Design review: a nanobody against a nuclear transport factor 2 family protein from Sphingomonadaceae

The site on this target poses a mixed chemical problem. Its middle is greasy, with V17, I60, L61, M68 and I70 offering surfaces that want apolar partners, while acids stand around it: E57, D66, E93 and D94. Two basic residues, R63 and K65, interrupt that negative charge, and the loop from L64 to M68 exposes backbone that can hydrogen-bond. A binder has to bury the greasy part and still answer the charges. The target is the nuclear transport factor 2 family protein from Sphingomonadaceae, and the sequence used may be one domain of it. All structures and all verdicts on binding given here were computed by models; none was measured at the bench.

Target sequence: MSAEDNKALLRAYFQDVSDGRTADAWDKLAEDALWTVPGHSPLAGTYTKDELAALTERTILARLKDGMTITVKGMVAEGDKVAVEFESRGEREDGKVYAMPYHFLFTVKDGKLWRCVEYLDTHHYVDVILN

The binder is a nanobody, a single antibody domain. Its residues are numbered sequentially along the chain, not by an antibody scheme.

Starting binder sequence: QVQLVESGGGLVQPGGSLRLSCAASGFIFSSYAMGWYRQAPGKQRELVARFSGPEATYYADSVKGRFTISGDNAKNTVYLQMNSLKPEDTAVYYCNAKKKQLFASEPPEEYWGQGTQVTVSS

In the starting model, the binder's third loop, CDR3, did most of the work. L102 and F103 covered the greasy centre, L102 and A104 each made backbone-to-backbone hydrogen bonds with target M68, and K98 and K100 formed salt bridges with target D66 and E57. From CDR2, R50 formed a salt bridge with target E93 and Y58 hydrogen-bonded to target R63. Framework residues Y37 and L47 also lay against E93. This was the first reference, and each candidate below was compared with the reference standing at the time.

The first candidate combined R50->K in CDR2 with S105->Y in CDR3. R50 held target E93 through a salt bridge, while S105 sat loosely near target S18, D19 and T69. Predicted annotation for R50->K with S105->Y: affinity-reducing. The reference stayed as it was. The model gave no reliable placement for either new side chain. Lysine keeps the positive charge of arginine, so lost charge does not explain the result; the large ring at 105 may have been hard to fit, but the pair was not separated.

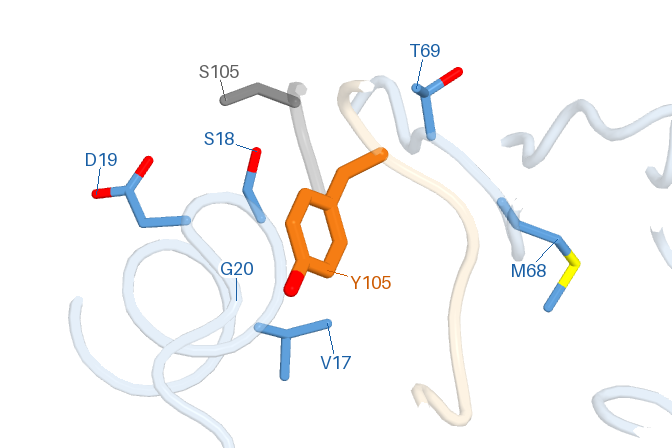
Close-up of S105->Y, with the old side chain in gray, the new one in orange and target residues V17, S18, D19, G20, M68 and T69 in blue; the variant is laid onto the earlier design's pose. Here and below, any dashes link polar atoms that lie close in one sampled model; the description keeps to bonds found in a majority of the models.

The next candidate carried L102->F and A104->Y, both in CDR3. L102 rested against target T56, I60 and L61, and both residues hydrogen-bonded, backbone to backbone, with target M68. The grip of this double variant on the target was predicted to loosen, and the reference was kept. Neither new residue could be placed with confidence. Both edits added an aromatic ring, and the likeliest reading is that the added bulk disturbed a close fit, though which ring mattered more cannot be told.

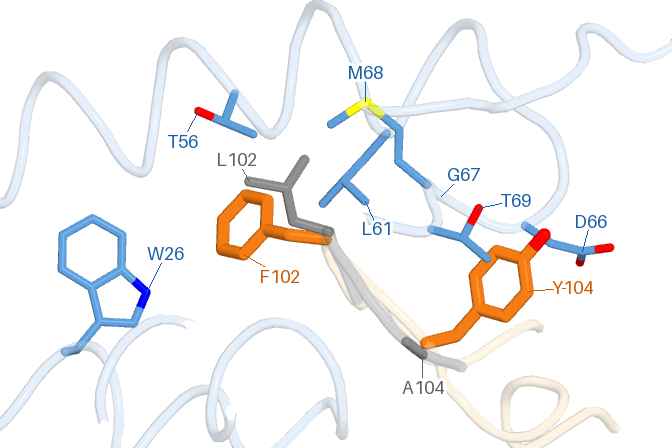
Close-up of L102->F and A104->Y beside target residues W26, T56, L61, D66, G67, M68 and T69.

Another candidate paired L102->I with S105->N. The old L102 covered T56, I60 and L61 on the target and bonded to the M68 backbone through its own; the old S105 had only loose contact with S18, D19 and T69. The complex formed by the target and the binder bearing both edits was predicted to be about as tight as with the reference, which was retained. I102 still covered T56 and L61 and kept the backbone bond to M68, but no longer reached I60. N105 hydrogen-bonded to the backbone of target D19 and lay against that residue. Isoleucine is as apolar as leucine and similar in size, which probably explains why the centre held.

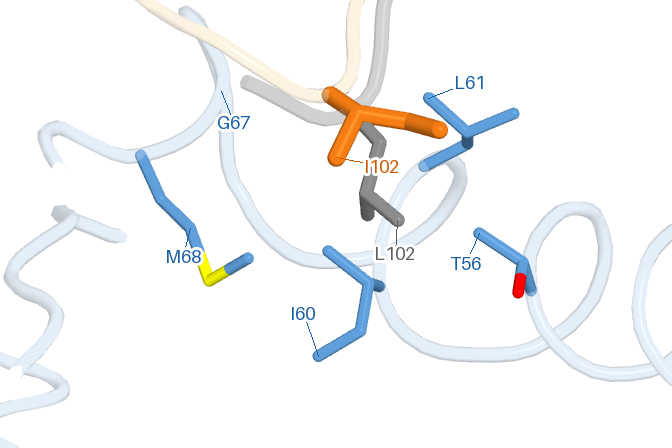
Close-up of L102->I beside target residues T56, I60, L61, G67 and M68.

K98->N and Q101->V, again in CDR3, were then tried together. K98 formed a salt bridge with target D66 and hydrogen-bonded to the backbone of target K65, while Q101 hovered near target L61, D66 and G67. Should both edits be adopted, the target was predicted to be held far more weakly, so the reference did not change. The new side chains had no dependable position in the model. The pair removed a positive charge and a polar group from the neighbourhood of D66, a plausible cause, but the two losses were not told apart here.

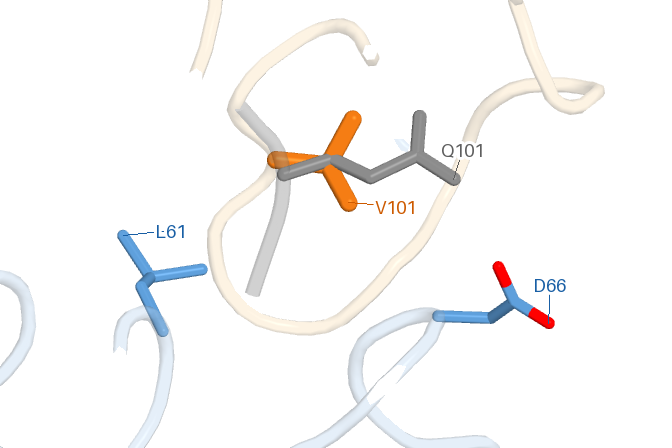
Close-up of Q101->V near target residues L61 and D66, with the variant laid onto the earlier design's pose.

One candidate joined Y58->F in CDR2 to S105->F in CDR3. Y58 packed against target R63 and hydrogen-bonded to it; S105 was in light contact with S18, D19 and T69. Predicted annotation for Y58->F with S105->F: strongly affinity-reducing. The reference stood. No trustworthy contacts emerged for either phenylalanine. The first edit removed a hydroxyl and the second put a greasy ring where a small polar residue had been; either could have contributed.

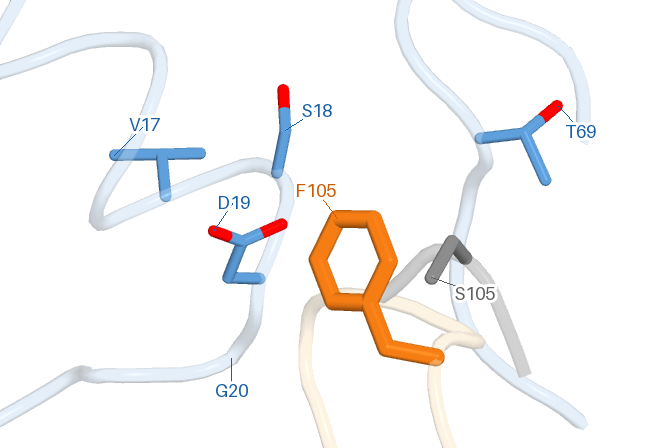
Close-up of S105->F beside target residues V17, S18, D19, G20 and T69.

K98->Q was tested alone. This CDR3 lysine paired with target D66 in a salt bridge and hydrogen-bonded to the backbone of target K65. The grip of the K98->Q variant on the target was predicted to loosen greatly, and the edit was dropped. The glutamine had no reliable pose. It is polar but uncharged, so the inference is that the positive charge facing D66 matters at this position, and not merely the ability to hydrogen-bond.

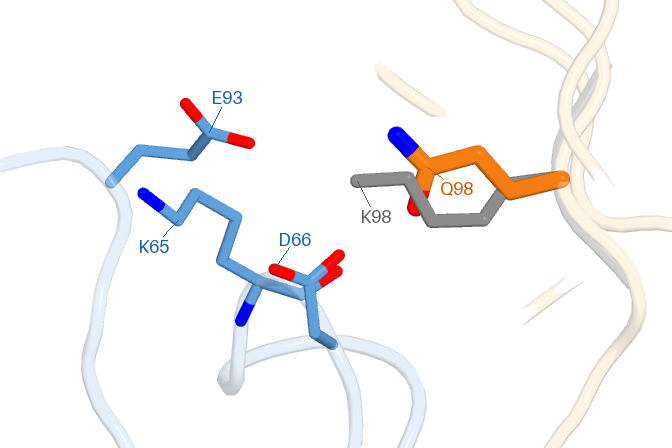
Close-up of K98->Q beside target residues K65, D66 and E93, with the variant laid onto the earlier design's pose.

K100->N, also a single edit, changed the CDR3 lysine that formed a salt bridge with target E57. The complex formed by the target and the binder bearing K100->N was predicted to be looser than with the reference, which therefore remained. The model did not settle on a position for the asparagine. It is shorter than lysine and carries no charge, so it could not have replaced the attraction to E57, which probably accounts for the loss.

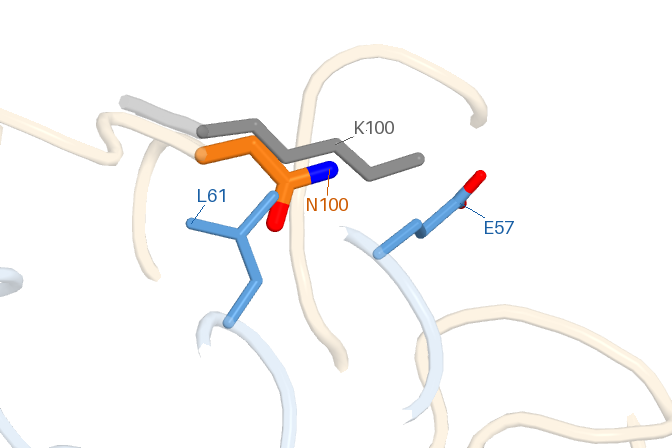
Close-up of K100->N beside target residues E57 and L61.

F103->Y altered the aromatic residue in CDR3 that lay across target V17, M68 and I70. Should F103->Y be adopted, the target was predicted to be held about equally tightly, and the phenylalanine was kept. Y103 covered the same three target residues. Tyrosine retains the aromatic ring and adds only a hydroxyl, which would explain why so little changed.

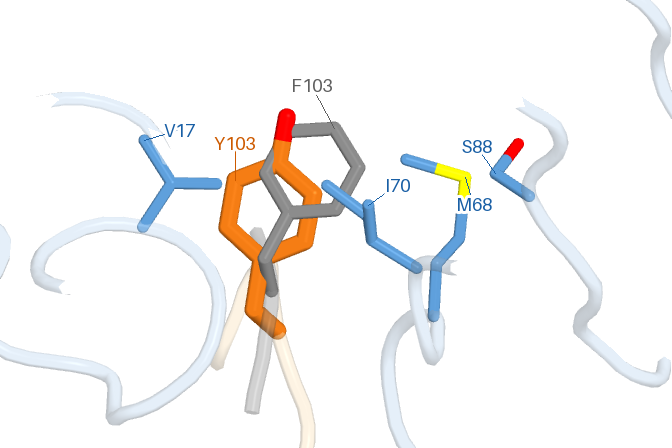
Close-up of F103->Y beside target residues V17, M68, I70 and S88.

K100->Y and L102->F came next as a pair. K100 was the salt-bridge partner of target E57; L102 covered T56, I60 and L61 and bonded to the backbone of M68. Predicted annotation for K100->Y with L102->F: strongly affinity-reducing. The reference was unchanged. Neither aromatic residue had a credible placement. The pair gave up a positive charge near an acid and swapped a compact apolar side chain for a larger ring; both are reasonable suspects, and neither was isolated.

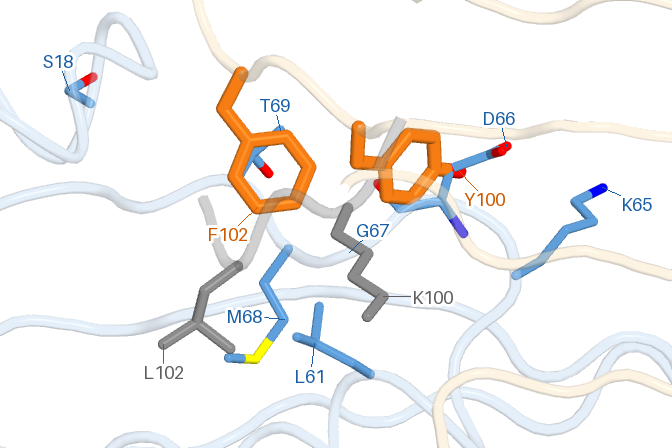
Close-up of K100->Y and L102->F beside target residues S18, L61, K65, D66, G67, M68 and T69, with the variant laid onto the earlier design's pose.

A104->P put a proline in CDR3 where the alanine's backbone had hydrogen-bonded with the backbone of target M68. The grip of the A104->P variant on the target was predicted neither to tighten nor to loosen, and the alanine stayed. P104 lost that bond and kept only light contact with D66 and M68. Nearby, binder Q101 gained a backbone-to-backbone hydrogen bond with target G67, which may have made up for the loss.

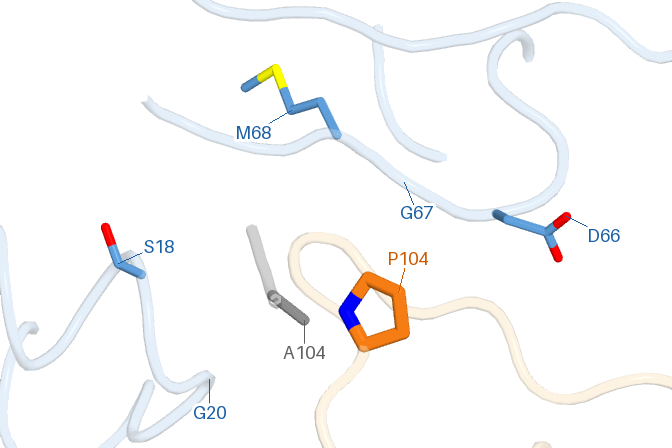
Close-up of A104->P beside target residues S18, G20, D66, G67 and M68.

Two CDR2 edits followed together, E55->D and Y58->H. E55 had only a faint contact with target R58, while Y58 packed against target R63 and hydrogen-bonded to it. The complex formed by the target and the binder bearing these edits was predicted to be tighter than with the reference. Both edits were carried forward, and this binder became the new reference. D55 had no steady contact with the target. H58 had turned to different neighbours, the acids E93 and D94. Histidine is polar and can carry positive charge, so it may suit that acidic pair, but the two edits were never scored apart.

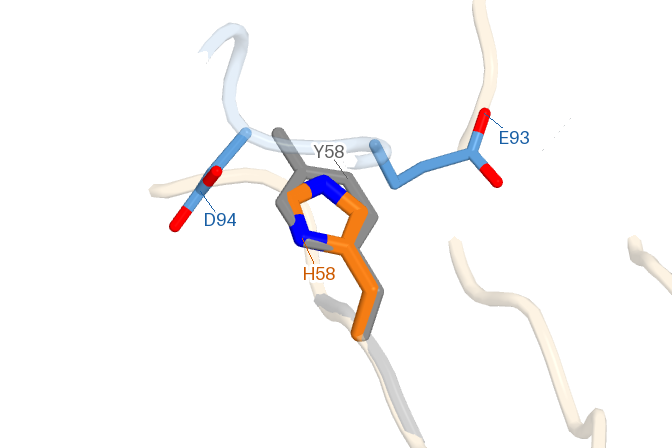
Close-up of Y58->H beside target residues E93 and D94, with the old binder laid onto the new pose.

On this new reference, S30->F in CDR1 was combined with A104->L in CDR3. S30 was only marginally in contact with target E57, and A104 held the backbone of M68 through its own. Should both edits be adopted, the target was predicted to be held far more weakly, and neither was kept. The model offered no reliable pose for either side chain. Both edits enlarged a small residue with apolar bulk, which may have crowded the interface, but the effect cannot be assigned to one of them.

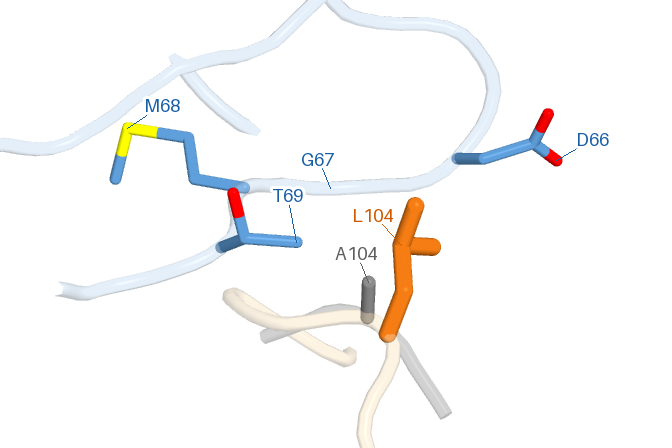
Close-up of A104->L beside target residues D66, G67, M68 and T69.

H58->R in CDR2 was then paired with Q101->I in CDR3. H58 lay against target E93 and D94, and Q101 sat lightly near L61, D66 and G67. Predicted annotation for H58->R with Q101->I: strongly affinity-reducing. The reference kept both original residues. No confident contacts were available for the replacements. Arginine would seem to suit two acids by charge, so the contacts leave its part in the loss unexplained; the greasy isoleucine near D66 may have contributed.

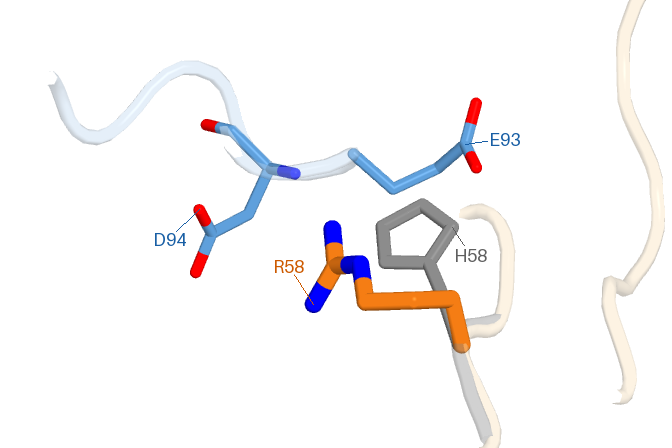
Close-up of H58->R beside target residues E93 and D94, with the variant laid onto the earlier design's pose.

Q101->K tested that CDR3 position alone. The glutamine had made only slight contact with target L61, D66 and G67. The grip of the Q101->K variant on the target was predicted to tighten greatly. The edit was carried forward, and the binder with D55, H58 and K101 became the reference. K101 now lay against D66, and neighbouring K98 gained a hydrogen bond to the backbone of target K65. The likely reason is charge: a positive side chain beside an acid should be favorable where a neutral one had contributed little.

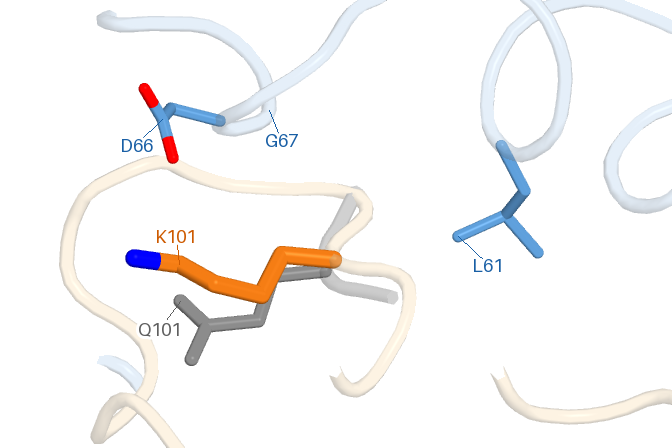
Close-up of Q101->K beside target residues L61, D66 and G67.

R50->Y and S52->R, both in CDR2, were tried on that reference. R50 lay against target E93 and formed a salt bridge with it, and S52 touched target A62. The complex formed by the target and the binder bearing both edits was predicted to be looser than with the reference, so the edits were not kept. Y50 still rested on E93, without the salt bridge. R52 took up a salt bridge with E93, hydrogen-bonded to the backbone of L61 and L64, and lay against K65. Meanwhile L47 lost its contact with E93, A56 its contact with A62, and K98 its hydrogen bond to the K65 backbone. The new contacts apparently did not repay those losses.

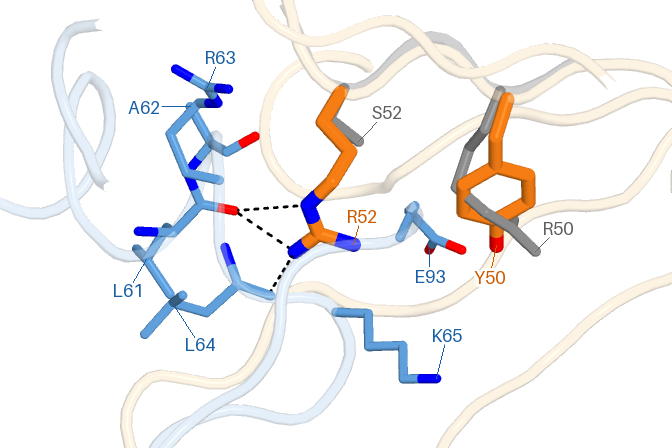
Close-up of R50->Y and S52->R beside target residues L61, A62, R63, L64, K65 and E93.

A further CDR3 pair was K101->V with L102->Y. K101 lay against target D66; L102 covered T56 and I60 and kept its backbone bond to M68. Should both edits be adopted, the target was predicted to be held far more weakly, and the reference stood. Neither new side chain was placed reliably. The valine removed the charge beside D66, and the tyrosine brought a bulkier, more polar side chain to the greasy centre; the result does not divide the blame.

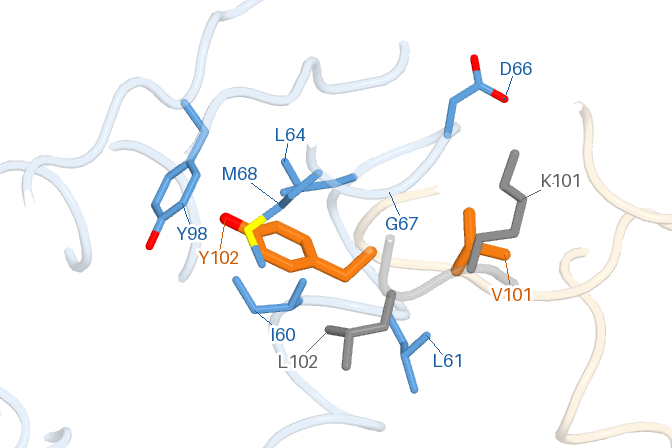
Close-up of K101->V and L102->Y beside target residues I60, L61, L64, D66, G67, M68 and Y98, with the variant laid onto the earlier design's pose.

R50->H was tested as a single edit in CDR2, where the arginine both packed against target E93 and formed a salt bridge with it. Predicted annotation for R50->H: affinity-reducing. The arginine was kept. H50 still lay against E93 but made no salt bridge. S52 gained a hydrogen bond to the backbone of A62, while K98 lost its bond to the backbone of K65. Histidine is a weaker base than arginine, so a less dependable positive charge opposite E93 is the probable cause.

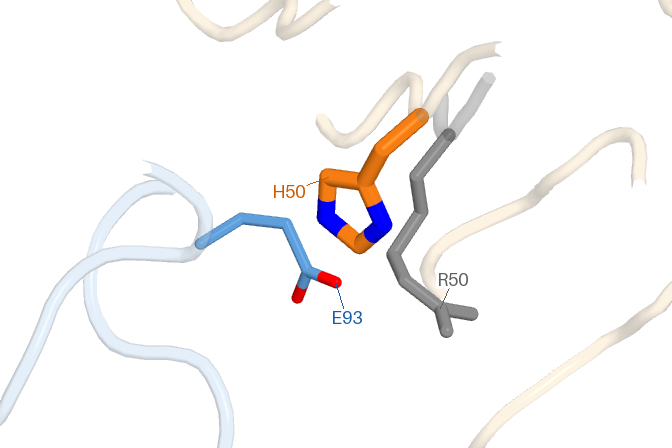
Close-up of R50->H beside target residue E93.

The overall best was therefore the reference that carried E55->D, Y58->H and Q101->K, predicted to bind far more tightly than the starting binder.

Final binder sequence: QVQLVESGGGLVQPGGSLRLSCAASGFIFSSYAMGWYRQAPGKQRELVARFSGPDATHYADSVKGRFTISGDNAKNTVYLQMNSLKPEDTAVYYCNAKKKKLFASEPPEEYWGQGTQVTVSS

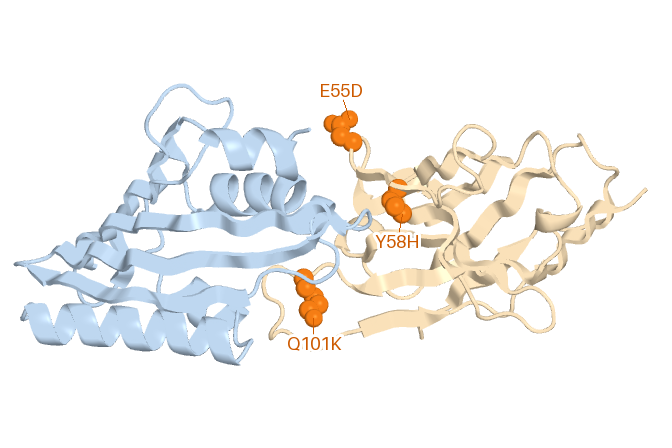
The whole final complex, with the target in pale blue, the binder in pale orange and the side chains that differ from the start shown as orange spheres.

What the predictions favor is a greasy centre flanked by well-placed positive charge. At 102, they favor a compact aliphatic side chain against T56 and I60: leucine served, isoleucine was tolerated alongside S105->N, and every candidate with an aromatic residue there did worse, though always with a second edit. At 103, an aromatic ring suits V17 and I70, and phenylalanine and tyrosine were predicted to be equivalent.

Around that centre, lysine is favored at 98 and 101, both facing D66, and these are the best-supported lessons because each was tested alone. Lysine at 100 was also better than asparagine; in the final model it lay against L61 instead of pairing with E57, so its role is less settled. Arginine is favored at 50 for its salt bridge with E93. Histidine at 58 sits well against E93 and D94, but its benefit was never separated from that of E55->D.

At 104, small residues look safest: alanine and proline scored alike, while larger ones appeared only in losing pairs. At 105, serine or asparagine fits the predictions better than a large aromatic ring, with the same caution about paired edits. Above all, the predictions advise against neutral or greasy replacements for the lysines facing D66, and against trading the R50 salt bridge for new contacts nearby.